Scientist: The target is a DUF4488 domain-containing protein from Flavobacteriaceae: MGKLLNKLTLNKSCLIKILIMGLITLTSQLQAQDIIKFKTTEIAYKYTDSNDRWEEWSEWKDAKVLIILDTNKERIKIYSKETQIYDIAEDEGKKTNENGEDIYSLFCVNEDGSQCRLKLWKRYYKSGNIYYQLYINFSDAKYVYNMDILK

The starting minibinder is: EEVDYEGMSNEALREYLDRQGFVPPDVPPPNSPAFAALMAARGVSRARRDKAASDSDDDDDPDSARRR

Folding the sequences together gives this model.
């Protein structure tokens, strides 16, 4: 009779997949997904001013953009006028707010080496229907997309 | 049918995305020369982005005031 060897194995890629799979659970089919696609509807942004203070958020603007989360490659691509690539360097954890909305925080480095945090929110309309937000937070600029999962 | 977005030329990808109804916003990408010009015109010193962005758990979203 062989002994079962308990081995604790931690892998950054495995942890990120576990985190993100939990994001899509409510009505989704349980399946192994390497790729999650979103189609955005609108964007808002804000910048720091010359005194290093945050301005107000812009009005919402129309933005119909494809966003792809690739859990195998550990990156998020935004196919806008130019393709933006965000490499996930660290899973900073999940929070759930008072409304039951999940917020996943990811420390990322984009293609030019800039550091940023991406926050992926699973949110609810008053109707109870689900929608998603992606925040892209740099030290001097923040962006948010409203979006839905694209089948 | 799974689309190979990474295998397309840039021109083919643009045509495909246009056909599917994607419409990119008129907002400078965060690492573009247009963004750098925008910030310089606003008198903002170019930030070093080799440090993690400071972020709190407060309710910082565009619609937060409406929920109060």
């Amino acid at each position: 009779m062989g002994k079962l060897l308990n081995k604790l194995t931690l892998n950054k890629s495995c942890l990120i997949k576990i985190l993100i799979m939990g994001l899509i659970t409510l009505t989704s089919q349980l399946q192994a997904q390497d790729i999650i696609k979103f189609k955005t509807t609108e964007i808002a942004y804000k910048y720091t001013d010359s005194n290093d203070r945050w301005e107000e958020w812009s009005e919402w603007k129309d933005a119909k953009v494809l966003i792809i989360l690739d859990t195998n490659k550990e990156r998020i691509k935004i196919y806008s006028k130019e393709t933006q690539i965000y490499d996930i360097a660290e899973d900073e954890g999940k929070k759930t707010n008072e409304n039951g909305e999940d917020i996943y925080s990811l420390f990322c480095v984009n293609e030019d080496g800039s550091q940023c945090r991406l926050k992926l929110w699973k949110r609810y309309y008053k109707s109870g229907n689900i929608y998603y937000q992606l925040y892209i937070n740099f030290s001097d600029a923040k962006y948010v997309y409203n979006m839905d999962i694209l089948k | 049918e799974e689309v190979d977005y990474e295998g397309m030329s840039n021109e083919a990808l643009r045509e495909y995305l246009d056909r599917q109804g994607f419409v990119p916003p008129d907002v400078p990408p965060p690492n573009s020369p247009a963004f750098a010009a925008l910030m310089a015109a606003r008198g903002v010193s170019r930030a070093r982005r080799d440090k993690a962005a400071s972020d709190s758990d407060d309710d910082d979203d565009p619609d937060s005031a409406r929920r109060r």

All structures and binding changes here are computational predictions, not measurements.

Binder Lys51 and Ser54 graze target Gln115 and Arg117 respectively, while binder Asp57 has no steady partner. Is the variant with Lys51 to Thr, Ser54 to Gln and Asp57 to Tyr better, worse, or the same for binding?

Colleague: About the same, by prediction, so the starting design remains the baseline. Thr51 rests against target Gln115, but binder Arg49 loses contacts, so gains and losses may cancel.

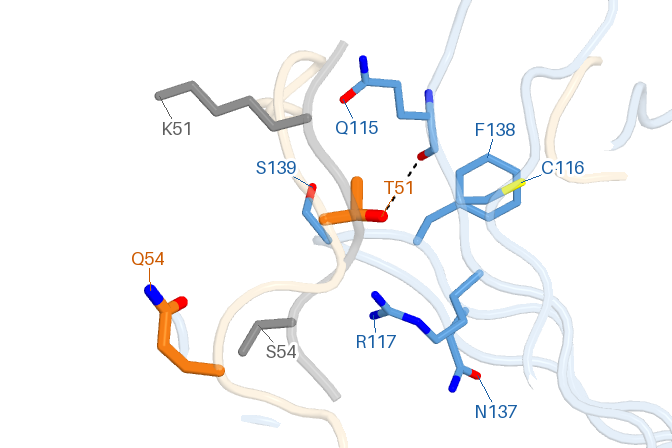
Lys51 to Thr and Ser54 to Gln near target Gln115 and Arg117, with the old binder overlaid on the new pose, old side chains gray, new ones orange and target residues blue. Here and below, any dashes link polar atoms that lie close in one sampled model; the discussion ignores those that don't recur across predictions.

Scientist: Binder Asn10 has no steady contact, Lys51 grazes target Gln115, and Ala53 meets target Arg117 and Phe138. What happens to binding with Asn10 to Gln, Lys51 to Arg and Ala53 to Val?

Colleague: It's predicted to improve, and this becomes the baseline. Arg51 forms a salt bridge with target Asp52, while Val53 keeps alanine's backbone hydrogen bond and adds packing against target Gln115, Cys116 and Asn137. Charge pairing and fuller packing could both contribute.

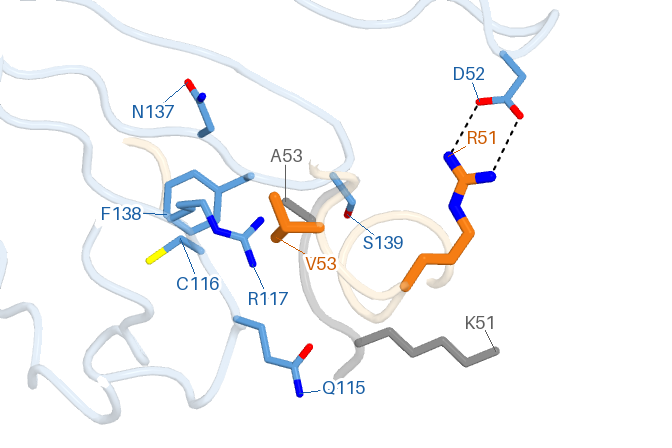
Ala53 to Val and Lys51 to Arg, with target Asp52, Gln115, Cys116 and Phe138.

Scientist: Binder Asp50 and Asp63 brush target Ser139 and Trp60 respectively, and Pro62 lies against target Trp57, Trp60, Tyr135 and Val144. How do Asp50 to Met, Pro62 to Asp and Asp63 to Glu change affinity?

Colleague: They're expected to raise it, and all three join the baseline. Met50 covers target Gly113 and Ser114, and Asp62 pairs with target Lys46. Glu63 bridges to target Lys119, lies along Trp121 and Tyr135, and hydrogen-bonds to Asn137. Acids reaching these lysines plausibly help, though no mutation is isolated.

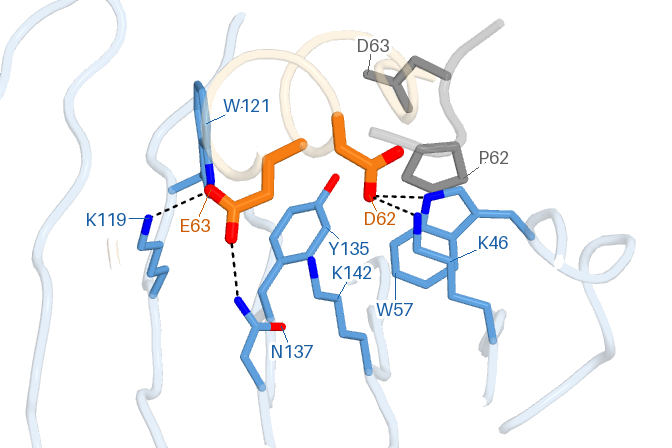
Pro62 to Asp and Asp63 to Glu near target Lys46, Trp57 and Lys119, with the old binder overlaid.

Scientist: Binder Asn31 touches target Phe138, Leu38 sits against target Tyr47, and Arg51 pairs with target Asp52. Would Asn31 to Thr, Leu38 to Asp and Arg51 to Leu hurt how the binder sticks?

Colleague: Yes, they're predicted to hurt badly. Asp38 leaves the tyrosine, and Thr31 and Leu51 make only glancing contacts. Losing hydrophobic packing and a salt bridge together is the likely cost.

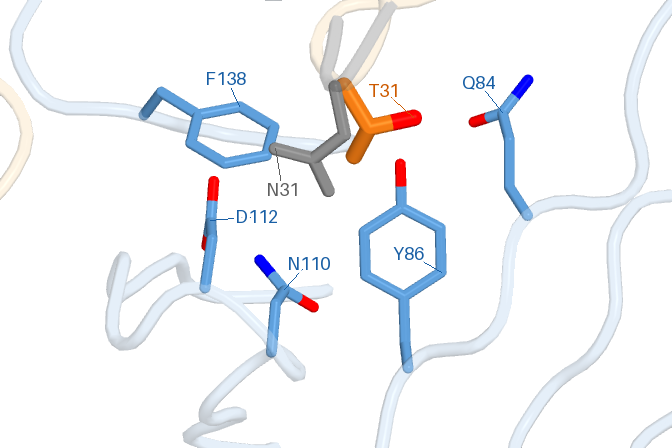
Asn31 to Thr, with target Gln84 and Phe138.

Scientist: Binder Glu2 pairs with target Lys37, Phe22 lies across target Lys39, Lys64, Val65 and Leu66, and Ala52 skims target Gln115 and Ser139. Is binding lower or higher after Glu2 to Lys, Phe22 to Ala and Ala52 to Arg?

Colleague: Lower, in the model. Lys2 loses the salt bridge, Ala22 hardly reaches target Lys64, and Arg52 adds little. A methyl group probably cannot cover the strand surface as the ring does.

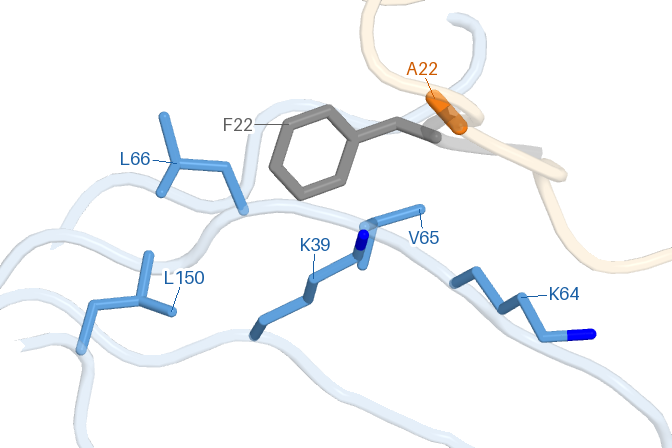
Phe22 to Ala, with target Lys39, Lys64, Val65 and Leu66.

Scientist: Binder Glu6 pairs with target Lys73 and Lys77, Val23 meets target Lys64, and Met39 contacts target Tyr47 and Asp140. Predict which way Glu6 to Tyr, Val23 to Asn and Met39 to Ile shift affinity.

Colleague: Downward; predicted affinity drops sharply. Tyr6 hydrogen-bonds to target Asp70 but forfeits the salt bridges, Asn23 keeps only its backbone bond, and Ile39 misses target Tyr47. These losses probably add up.

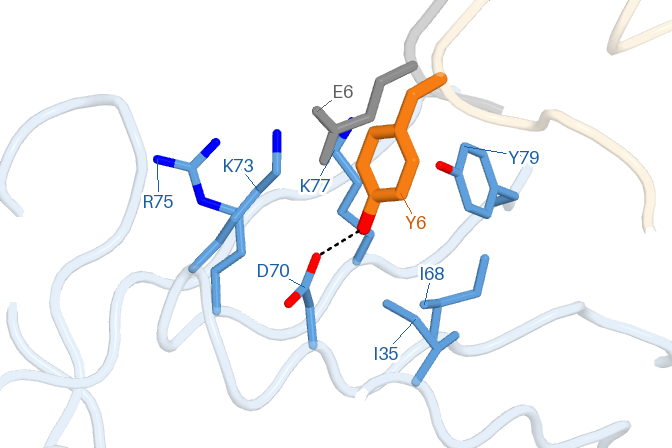
Glu6 to Tyr, with target Asp70, Lys73 and Lys77.

Scientist: Binder Asp26, Arg48 and Glu63 form salt bridges with target Lys81, Asp52 and Lys119 respectively. Is the variant with Asp26 to Ser, Arg48 to Ser and Glu63 to Ala better, worse, or the same as the baseline?

Colleague: Worse, by prediction. Those bridges vanish, along with position 63's packing, although Ser48 keeps a backbone bond to target Ser139. Short, neutral side chains seem poor substitutes beside these charges.

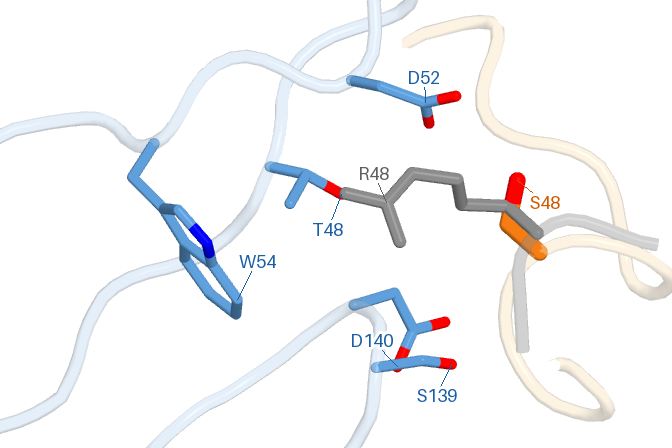
Arg48 to Ser, with target Asp52 and Ser139.

Scientist: What happens if Arg48 to Ser and Glu63 to Ala come instead with Phe22 to Gly, where the ring contacts target Lys39 and Lys64 through Leu66?

Colleague: Modelled binding gets much weaker. Gly22 makes only a backbone bond to target Lys64, and Ala63 touches target Trp57. The binder shifts, and its Tyr5 leaves target Leu66 and Ile68, suggesting that Phe22 helps seat this region.

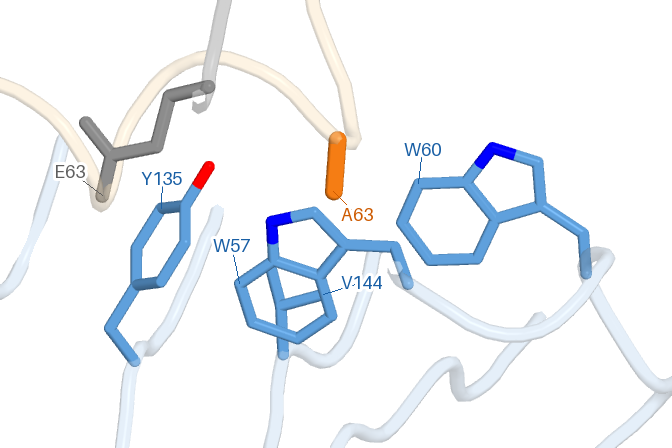
Glu63 to Ala near target Trp57 and Tyr135, with the old binder overlaid.

Scientist: Binder Glu6 pairs with target Lys73 and Lys77, Asn31 touches target Phe138, and Phe35 contacts target Tyr47, Asp140 and Ala141. How do Glu6 to Leu, Asn31 to His and Phe35 to Tyr change affinity?

Colleague: They're expected to leave it roughly unchanged, so the baseline stays. Leu6 meets target Ile68, while His31 and Tyr35 hydrogen-bond to target Glu82 and Asp140 respectively. These contacts may offset the lost salt bridges.

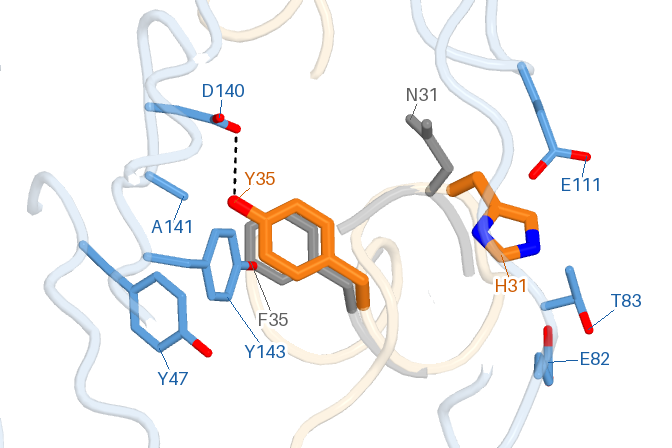
Phe35 to Tyr and Asn31 to His, with target Tyr47, Glu82 and Asp140.

Scientist: Binder Arg42 lies against target Tyr47 and bonds to Thr48 and Glu55. Binder Asn31 touches target Phe138, and Glu63 bridges to target Lys119. Would Asn31 to His, Arg42 to Pro and Glu63 to Ser hurt binding?

Colleague: Yes, the predicted loss is large. His31 bonds to target Ser114 and Asp140, but Pro42 and Ser63 disengage and the binder moves. Proline, lacking a backbone hydrogen-bond donor, may also disturb the binder's second helix.

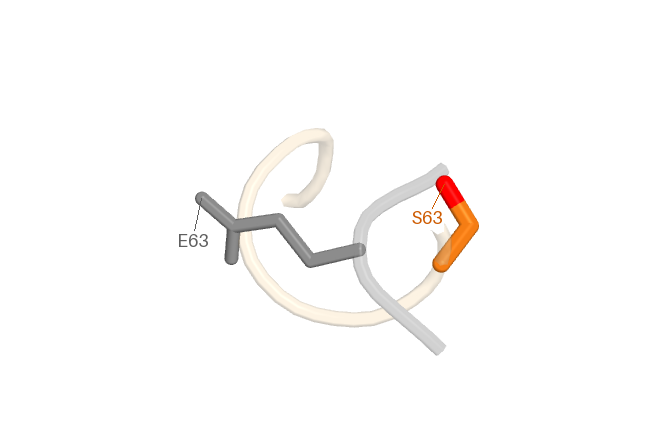
Glu63 to Ser with the old binder overlaid and no target residue near enough to draw.

Scientist: Binder Arg42, Arg49 and Asp59 pair with target Glu55, Asp140 and Lys142 respectively. Is binding lower or higher after Arg42 to Gln, Arg49 to Asp and Asp59 to Gly?

Colleague: Far lower, in the model. Each replacement makes only faint contact, losing the salt bridges and the arginines' packing against target Tyr47 and Phe138. An acid at binder position 49 probably also suits target Asp140 poorly.

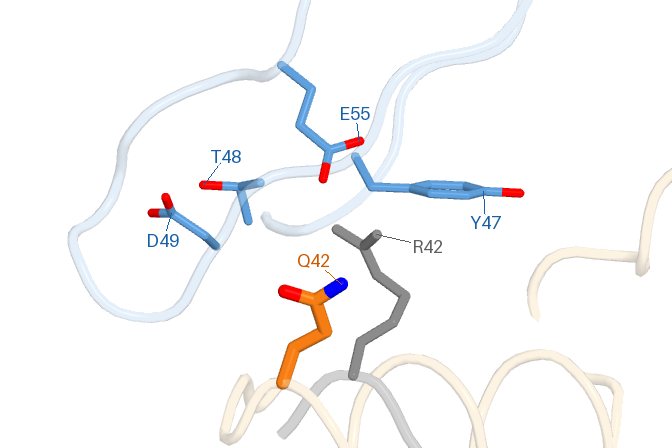
Arg42 to Gln, with target Tyr47, Asp49 and Glu55.

Scientist: Binder Glu6 bridges to target Lys73 and Lys77, Ala52 skims target Gln115, and Val53 fits against target Gln115 through Arg117 and Phe138. Predict which way Glu6 to Asp, Ala52 to Leu and Val53 to Ala shift affinity.

Colleague: Downward; computed affinity drops. Asp6 keeps the bridges and Leu52 gains target Phe107, but Ala53 only brushes target Arg117. Losing valine's fit along that strand is a plausible cause, though binder Arg51 also loses its salt bridge.

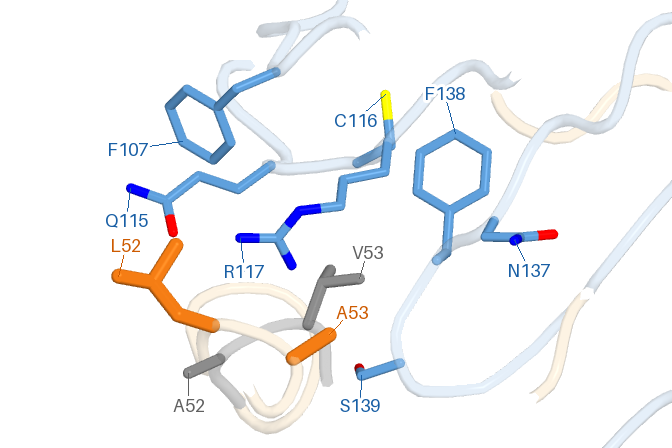
Val53 to Ala and Ala52 to Leu, with target Phe107, Gln115 and Arg117.

Scientist: Binder Glu2 pairs with target Lys37, Leu13 touches target Tyr79, and Arg42 engages target Tyr47, Thr48 and Glu55. Is the variant with Glu2 to Asp, Leu13 to Met and Arg42 to Met better, worse, or the same?

Colleague: It's predicted to be worse. Both methionines keep the tyrosine contacts, but Met42 cannot make arginine's polar bonds, and the shorter Asp2 loses its partner. Packing alone seems insufficient.

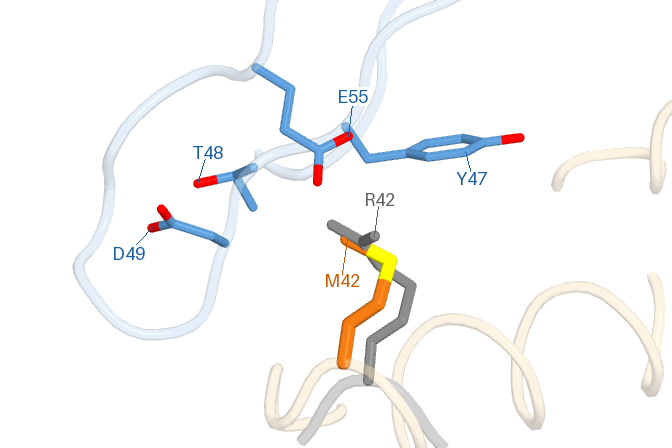
Arg42 to Met, with target Tyr47, Thr48 and Glu55.

Scientist: Binder Phe35 contacts target Tyr47, Val53 follows the target strand around Cys116, and Asp62 bonds to target Lys46 and Trp57. What happens with Phe35 to Tyr, Val53 to Ala and Asp62 to Pro?

Colleague: Predicted binding gets much weaker. Tyr35 bonds to target Asp140 but leaves Tyr47, Ala53 loses most of valine's packing, and Pro62 trades polar bonds for hydrophobic contact. Since Tyr35 appears in an earlier neutral variant, the two reversions are likelier causes.

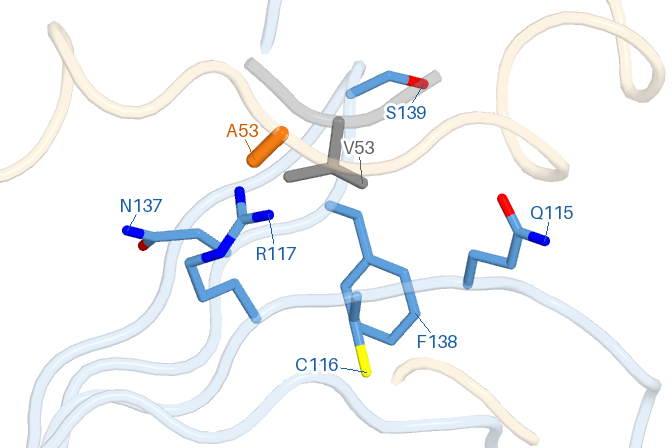
Val53 to Ala, with target Arg117, Asn137 and Phe138.

Scientist: Binder Asp26 and Asp59 pair with target Lys81 and Lys142, and Val53 lies along target Gln115 through Arg117. How do Asp26 to Tyr, Val53 to Tyr and Asp59 to Tyr change affinity?

Colleague: They're expected to lower it. The tyrosines only skim the surface, losing the salt bridges and position 53's backbone bonds. That site may have room for valine but not a ring.

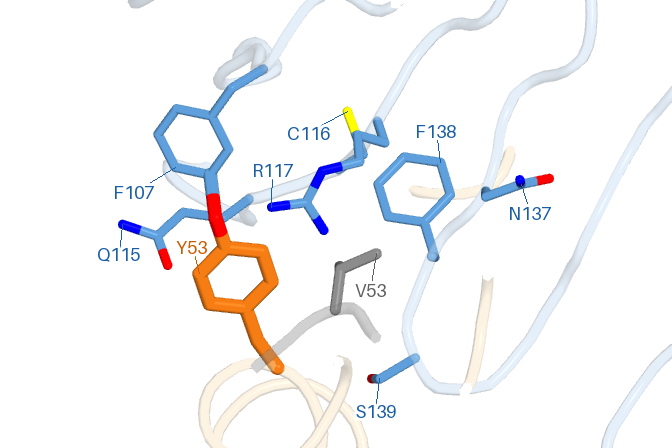
Val53 to Tyr, with target Gln115, Arg117 and Ser139.

Scientist: Binder Glu6 pairs with target Lys73 and Lys77, Arg48 bonds to target Asp52 and Ser139, and Met50 covers target Gly113 and Ser114. Would Glu6 to Asp, Arg48 to Leu and Met50 to Leu hurt binding?

Colleague: Yes, they're predicted to hurt. Asp6 keeps its bridges, Leu48 touches target Asp140 but loses Asp52, and Leu50 disengages. Leucine probably replaces neither arginine's charge nor methionine's flexible reach.

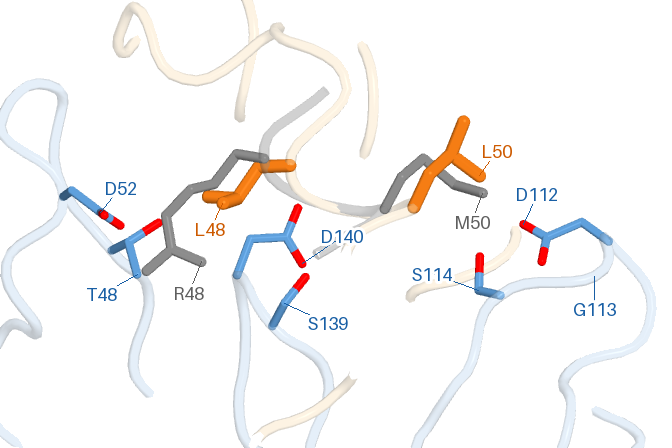
Arg48 to Leu and Met50 to Leu, with target Asp52, Gly113, Ser114 and Asp140.

Scientist: Binder Leu17 contacts target Leu66 and Tyr79, Ala52 skims target Gln115 and Ser139, and Arg67 pairs with target Glu101 near Arg123. Is binding lower or higher after Leu17 to Met, Ala52 to Ser and Arg67 to Glu?

Colleague: Lower, by prediction. Met17 and Ser52 keep similar contacts. Glu67 removes a like-charge approach to target Arg123 but gives up the salt bridge, which may matter more.

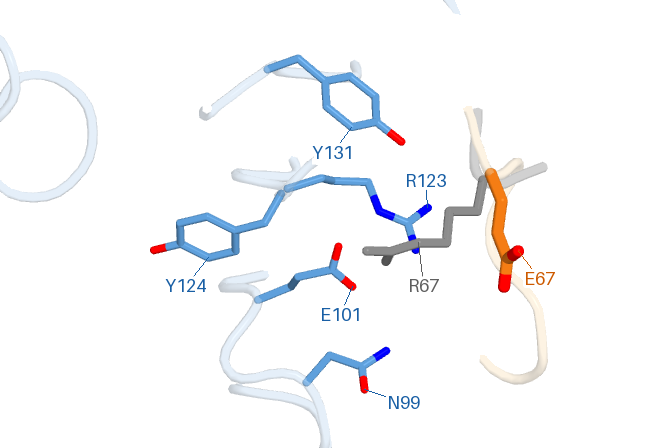
Arg67 to Glu, with target Glu101 and Arg123.

Scientist: Binder Pro33 grazes target Glu82, Met39 contacts target Tyr47 and Asp140, and Ser54's backbone bonds to target Arg117. Predict which way Pro33 to Arg, Met39 to Ser and Ser54 to Ala shift affinity.

Colleague: Downward; modelled affinity drops. Ala54 keeps the backbone bond, but Arg33 and Ser39 find no steady partner. Thinner packing around target Tyr47 is a likely reason.

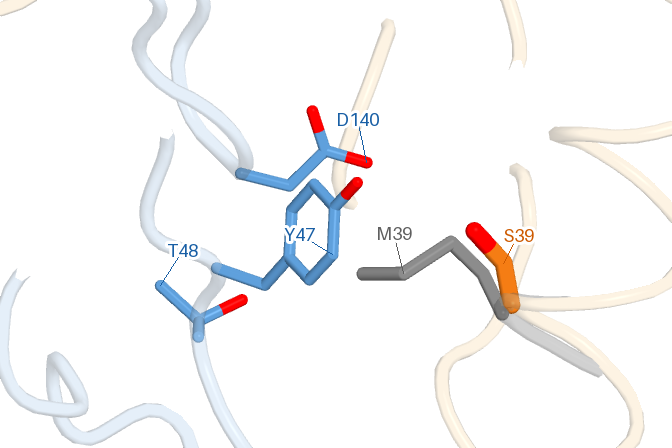
Met39 to Ser, with target Tyr47 and Asp140.

Scientist: Which design comes out best overall?

Colleague: The baseline carrying Asn10 to Gln, Asp50 to Met, Lys51 to Arg, Ala53 to Val, Pro62 to Asp and Asp63 to Glu, predicted to bind far better than the start: EEVDYEGMSQEALREYLDRQGFVPPDVPPPNSPAFAALMAARGVSRARRMRAVSDSDDDDDDESARRR

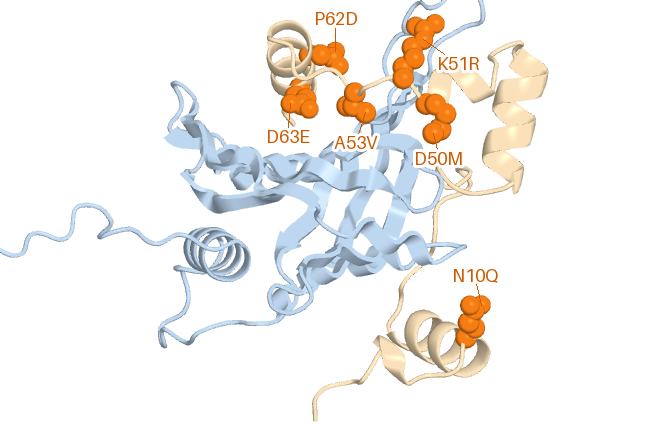
The final complex, with the target pale blue, the binder pale orange and side chains that differ from the start as orange spheres.

Scientist: What does this target want from a binder?

Colleague: The mutations come in groups, so individual roles are inferred. For packing, the predictions favor an aromatic ring at binder position 22, hydrophobic Phe35, Leu38 and Met39 around target Tyr47, and a flexible methionine at 50. At binder position 53 they favor valine over alanine or tyrosine.

They also favor matching charge locally: binder arginines at 42, 48, 49, 51 and 67 facing target acids, and binder acids at 2, 26, 59, 62 and 63 facing target lysines. Binder Arg42 and Glu63 look especially useful because they combine salt bridges with packing against aromatic rings.

Binder positions 6, 31 and 35 seem to allow change when new contacts replace the old. The predictions disfavor shrinking the hydrophobic anchors, neutralizing or reversing paired charges without compensation, and putting proline at helical position 42.